User: What is the target, and where is the site?

Model: The target is bacterial hydrogenase-4 component J, possibly just one domain of it, and the site lies on a helical surface. All structures and binding effects here are computed, not measured.

User: Here is the target: MNGDIVFYRLNAKIMERDGDIPADAKQVIYYSLAIGHHVGVFDCFKPVLRCSGDFYQRLVTALPEGEARRKLDGIHRFGEITIDRSHTELLGAAIDQVSPALDSESADWLRELGTSLAAIEAEPAIYLMGRRL
And the starting nanobody: EVQLVESGGGQVETGGSLRLSCQASGSTFSRYAMAWFRQRPGKEREFVATIAWSDGTSTYGSSVKGRFTISRDNAKSTVYLQMNSLKPEDTAVYYCYAQRRRDYSWGQGTQVTVSS

The two are predicted to dock like this:
Amino acid sequence: MNGDIVFYRLNAKIMERDGDIPADAKQVIYYSLAIGHHVGVFDCFKPVLRCSGDFYQRLVTALPEGEARRKLDGIHRFGEITIDRSHTELLGAAIDQVSPALDSESADWLRELGTSLAAIEAEPAIYLMGRRL
Amino acid sequence: EVQLVESGGGQVETGGSLRLSCQASGSTFSRYAMAWFRQRPGKEREFVATIAWSDGTSTYGSSVKGRFTISRDNAKSTVYLQMNSLKPEDTAVYYCYAQRRRDYSWGQGTQVTVSS
């Protein structure tokens, strides 16, 4: 079973930026963030990254053995993962190393993930939630 | 942004050796993944070797593995490509490449010619 993989870019300070969020949804979003549950609520947001499960698995397998591969493989084991400031150096280093050796489609996808890592580094309230649909 | 300048290219006979250098300037070199690519006549640019900034782990293209060695000296902001057992098929312009997140840079290239 290989459903699509999606990543959402989220912001813990989202309550001051409500233009795209209905007022009646804000309470649910804040509650979900406060208790650490992201499933269901975040399906209302547009993903910043999407790919097939097979494509994602090839990317994960292309990473060097180590903590970066293990972190991204967590979607397979747990159904979802969260990427925050504590992960950006680990993941970024692995992506930077492997991207030159990959085909252009894979390298471009990883470079877009790198864009989200850079966003988290610039604003630590930003984080990613990745999941299998 | 990092700027890259390659050197060490030239002519060498089949079976010979060359050492390419890539001097980096600008941004913090030690945080970049470094790589070598080459472009053979009439072909698209192809991957040769890469070396991680974090632990020095190196990966090679299948056509050069066992013959080429990438290394880096963070104190000198330099990456090297030691090329041994050269073949006419290794004739190409060799490019240094640096990447950190979405920031990347290419060198201008250095010509390597391997004569029969």

Numbering runs sequentially along each chain, not by an antibody scheme. What do Y97E and R102E do together in the binder's CDR3?

Model: This candidate is predicted to bind more weakly than the start. Neither has a reliable pose, so contacts cannot explain the difference, and the two mutations cannot be judged separately.

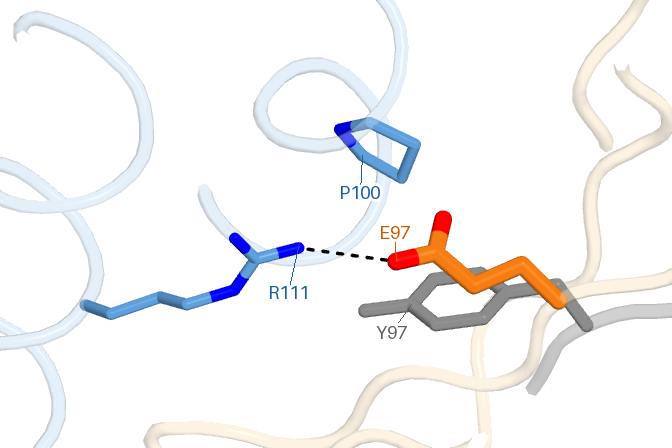
Y97E near target Pro100 and Arg111, with the old side chain gray, the new one orange and target residues blue. Throughout, dashed lines are the polar contacts of just the one model drawn; the text counts only contacts that most of the models share.

User: What about W53S with S54I, in CDR2?

Model: Predicted affinity increases greatly, and this becomes the running best. A defined pose emerges, with binder Ser53 grazing target Ala93 and Ile54 resting against target Glu89 and Ala93. Removing a bulky ring may let the loop approach, while isoleucine adds nonpolar surface, but neither mutation can be credited alone.

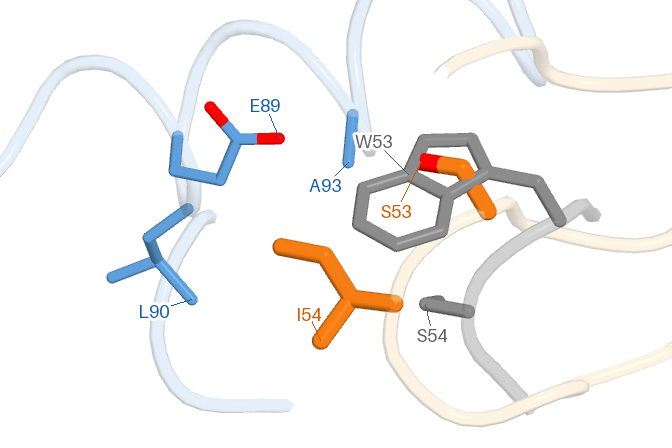
W53S and S54I beside target Glu89, Leu90 and Ala93.

User: With those carried forward, how does R102P fare?

Model: It comes out far behind in the prediction. Binder Arg102 lies against target Thr115, and with proline the pose becomes uncertain. Proline is short and restricts the backbone, and either trait could disturb CDR3.

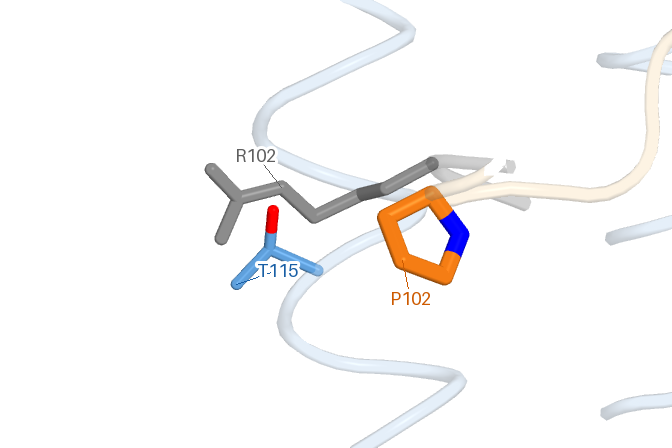
R102P next to target Thr115.

User: And Q99I, also in CDR3?

Model: It is predicted to weaken binding. Isoleucine touches target Asp96 as glutamine does, but other contacts go: binder Thr50 with target Gln97, binder Arg100's salt bridge to target Glu121, and binder Arg101's hydrogen bond to the target Thr88 backbone. The branched side chain may shift the loop.

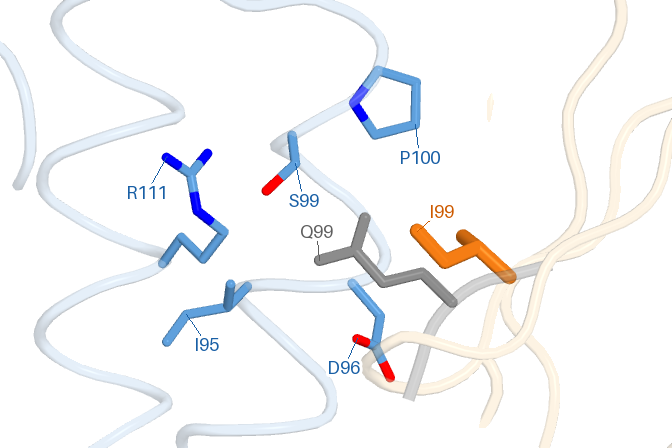
Q99I with target Asp96, Ser99 and Pro100 nearby.

User: What happens with R101N?

Model: Predicted affinity decreases sharply. Binder Arg101 forms salt bridges with target Glu89, Asp96 and Glu121, hydrogen-bonds to the backbone of Thr88 and Gly92, and lies against Gly92. Its own backbone bonds to Asp96. Asparagine yields no dependable pose, perhaps because it loses that network and offers little packing in return.

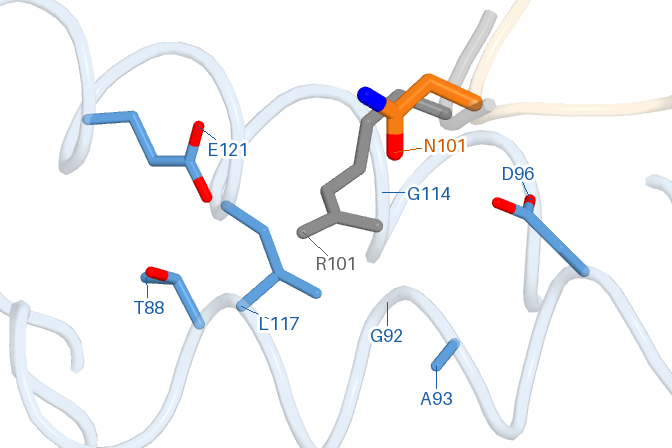
R101N among target Thr88, Gly92, Asp96 and Glu121.

User: How does Y97F compare with the running best?

Model: It is predicted to bind more weakly. Both rings sit against target Pro100, so the contacts don't explain the drop. Tyrosine's hydroxyl, the only chemical difference, apparently matters.

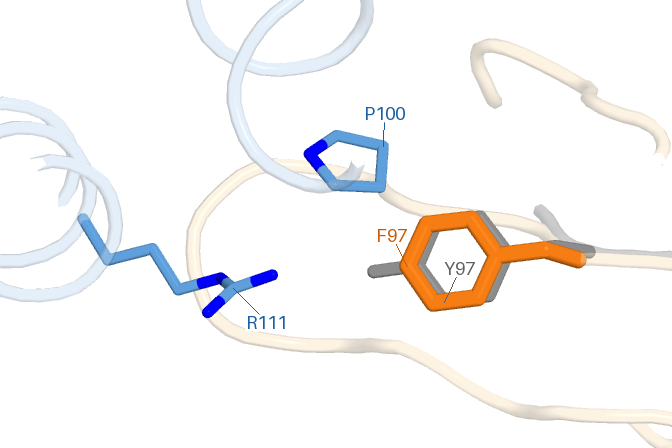
Y97F alongside target Pro100 and Arg111.

User: What about R101H?

Model: It is predicted to weaken binding greatly, leaving the pose unresolved. Histidine is shorter than arginine and mostly uncharged, so it probably cannot replace the salt bridges to the target's acidic residues.

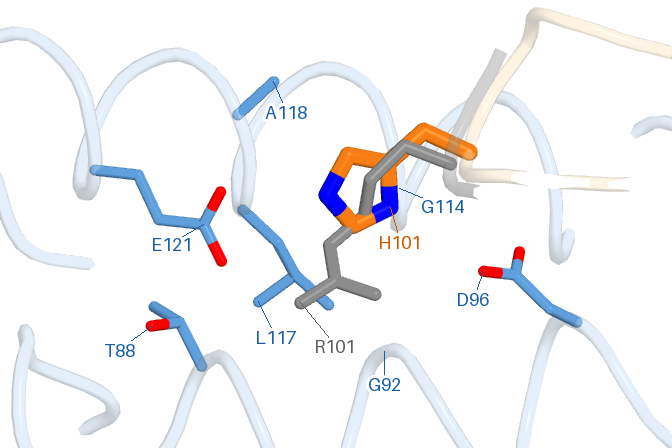
R101H surrounded by target Gly92, Asp96, Leu117 and Glu121.

User: And R101K?

Model: This candidate falls far behind in the prediction and has no trustworthy pose. Lysine keeps the positive charge, so charge alone seems insufficient. Its single amino group may be unable to bridge several partners as arginine's broad tip does.

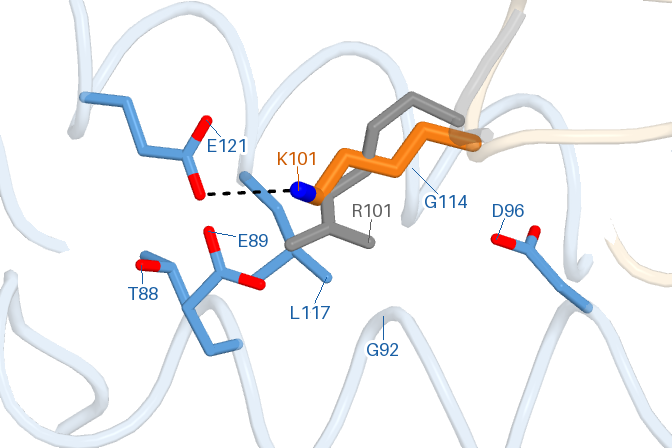
R101K near target Glu89, Asp96 and Glu121.

User: What do T57G in CDR2 and Y97I in CDR3 do together?

Model: Predicted affinity decreases steeply. In the running best, binder Thr57's backbone hydrogen-bonds to target Gln97, and binder Tyr97 meets target Pro100. The candidate has no settled pose. Glycine may loosen CDR2 and isoleucine lacks a flat ring, but either or both could be responsible.

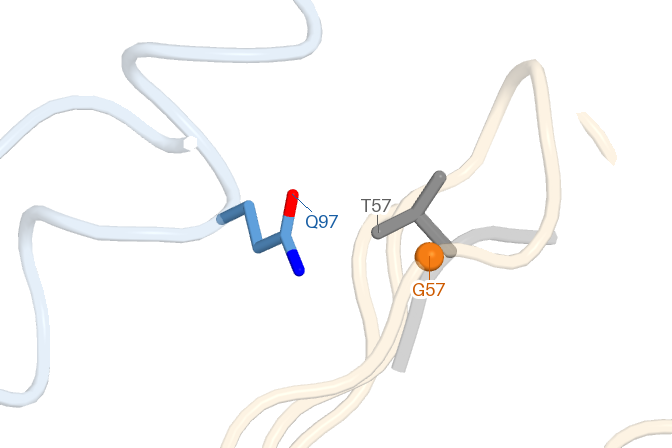
T57G beside target Gln97.

User: How about I51T in CDR2 with R100N in CDR3?

Model: The pair is predicted to bind far more weakly, and the pose is again uncertain. Binder Ile51 only brushes target Gln97, whereas binder Arg100 forms salt bridges with target Glu89 and Glu121. Losing that charge is a plausible cause, though I51T could also unsettle the nanobody's fold.

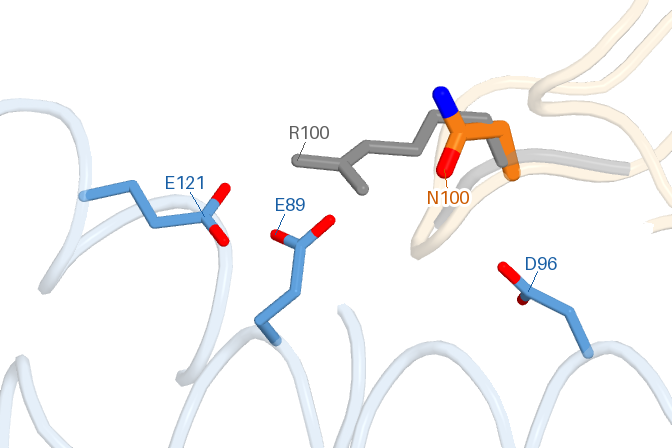
R100N near target Glu89, Asp96 and Glu121.

User: What does T50V do in CDR2?

Model: It is predicted to strengthen binding and joins the running best. Binder Thr50 rests on target Gln97, while valine, with a methyl replacing the hydroxyl, lightly touches Gln97 and Pro100. Binder Phe47 gains contact with target Pro100. Meanwhile binder Ala33 and Thr57 lose their contacts with target Gln97, and Ile54 leaves target Glu89. A more nonpolar surface around the proline may outweigh those losses.

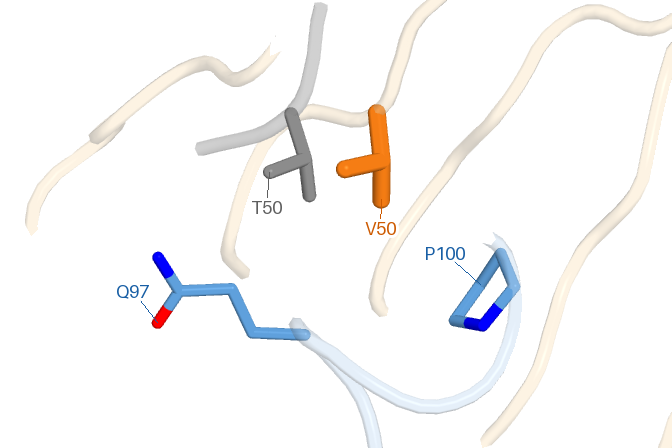
T50V next to target Gln97 and Pro100.

User: On that background, what about R102F?

Model: Predicted affinity decreases greatly. Binder Arg102's contact with target Thr115 gives way to an undefined pose. A rigid ring may fit poorly where a long, flexible chain can lie along the helix.

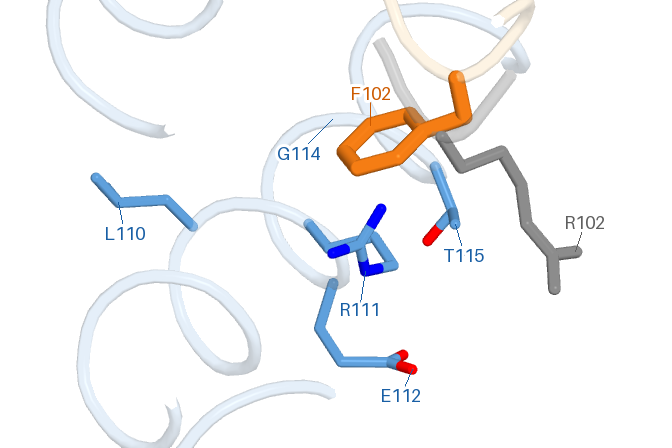
R102F near target Arg111, Gly114 and Thr115.

User: And S58T, in CDR2?

Model: Predicted affinity is essentially unchanged, so the running best keeps serine. Neither residue makes lasting contact with the target, which probably explains why the extra methyl matters little.

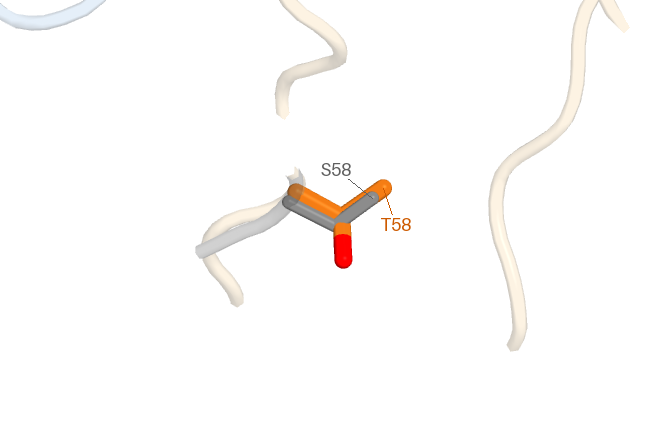
S58T, with no target residue close enough to be drawn.

User: How does R101L fare?

Model: It comes out ahead in the prediction and becomes the running best. Binder Arg101's salt bridges and its bond to target Thr88 disappear. Leucine keeps the backbone hydrogen bond to target Asp96 and the packing against Gly92 and Gly114, and adds Leu117 and Ala118. Binder Arg31 gains a salt bridge to target Glu121, and binder Arg102 reaches target Ala118.

This spot seems to accept either arginine's polar network or snug nonpolar packing, and asparagine, histidine and lysine presumably supply neither well. Those three lack Val50, however, so the comparison is imperfect.

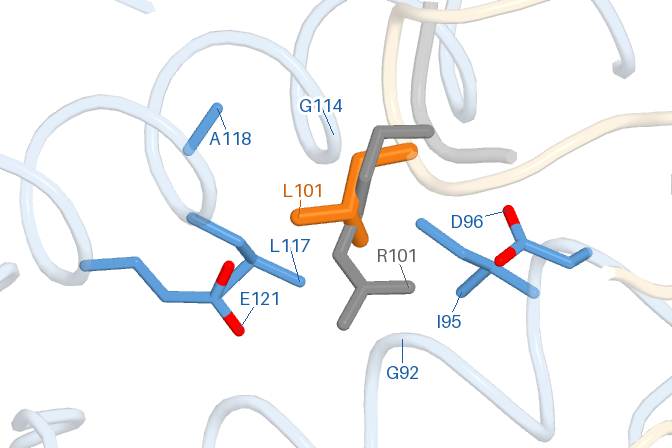
R101L amid target Gly92, Gly114, Leu117 and Ala118.

User: What does R102P do with Leu101 in place?

Model: It is predicted to bind much more weakly. Proline touches target Gly114 and Thr115, where arginine covers Thr115 and Ala118. Binder Gln99 trades its hydrogen bond to the target Asp96 side chain for bonds to that residue's backbone and to Ser99, and meets target Pro100. Binder Arg31 loses its salt bridges to target Glu89 and Glu121. Proline probably reshapes CDR3 and shifts the binder.

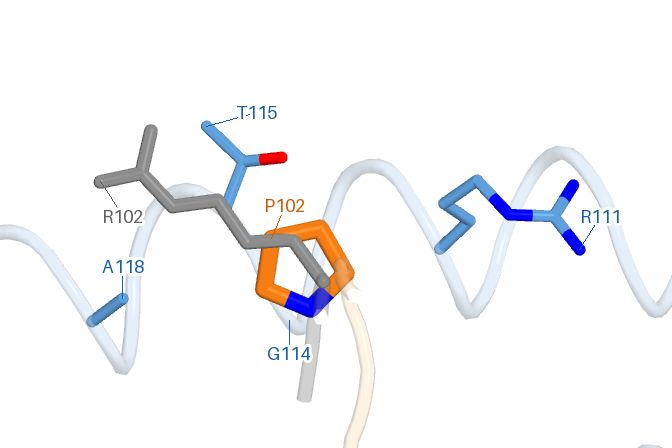
R102P beside target Gly114, Thr115 and Ala118.

User: Which design is best overall?

Model: The one carrying T50V, W53S, S54I and R101L. It is predicted to bind far more tightly than the start, with a confidently modelled interface.

Its sequence is: EVQLVESGGGQVETGGSLRLSCQASGSTFSRYAMAWFRQRPGKEREFVAVIASIDGTSTYGSSVKGRFTISRDNAKSTVYLQMNSLKPEDTAVYYCYAQRLRDYSWGQGTQVTVSS

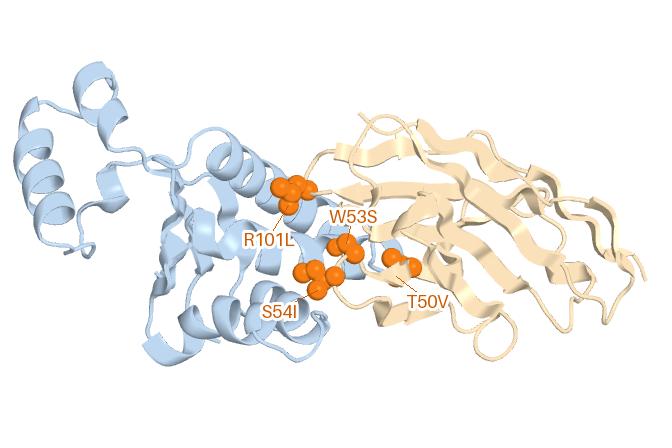
The final complex, with the target pale blue, the binder pale orange and side chains that differ from the start as orange spheres.

User: So what does this target want from a binder?

Model: The predictions favor nonpolar packing flanked by positive charge. Binder Leu101 fits against target Gly92, Gly114, Leu117 and Ala118, while binder Arg31 and Arg100 pair with target Glu89 and Glu121. Polar binder Gln99 hydrogen-bonds to target Asp96, and long, flexible binder Arg102 covers target Thr115 and Ala118.

Target Pro100 is cradled by binder Ala35 and the aromatic Phe37, Phe47 and Tyr97. In CDR2, the predictions favor nonpolar Val50 by target Gln97, and small Ser53 together with Ile54 by target Ala93.

On the binder, they disfavor asparagine, histidine or lysine at 101, proline or phenylalanine at 102, isoleucine at 99, and removing the hydroxyl of Tyr97.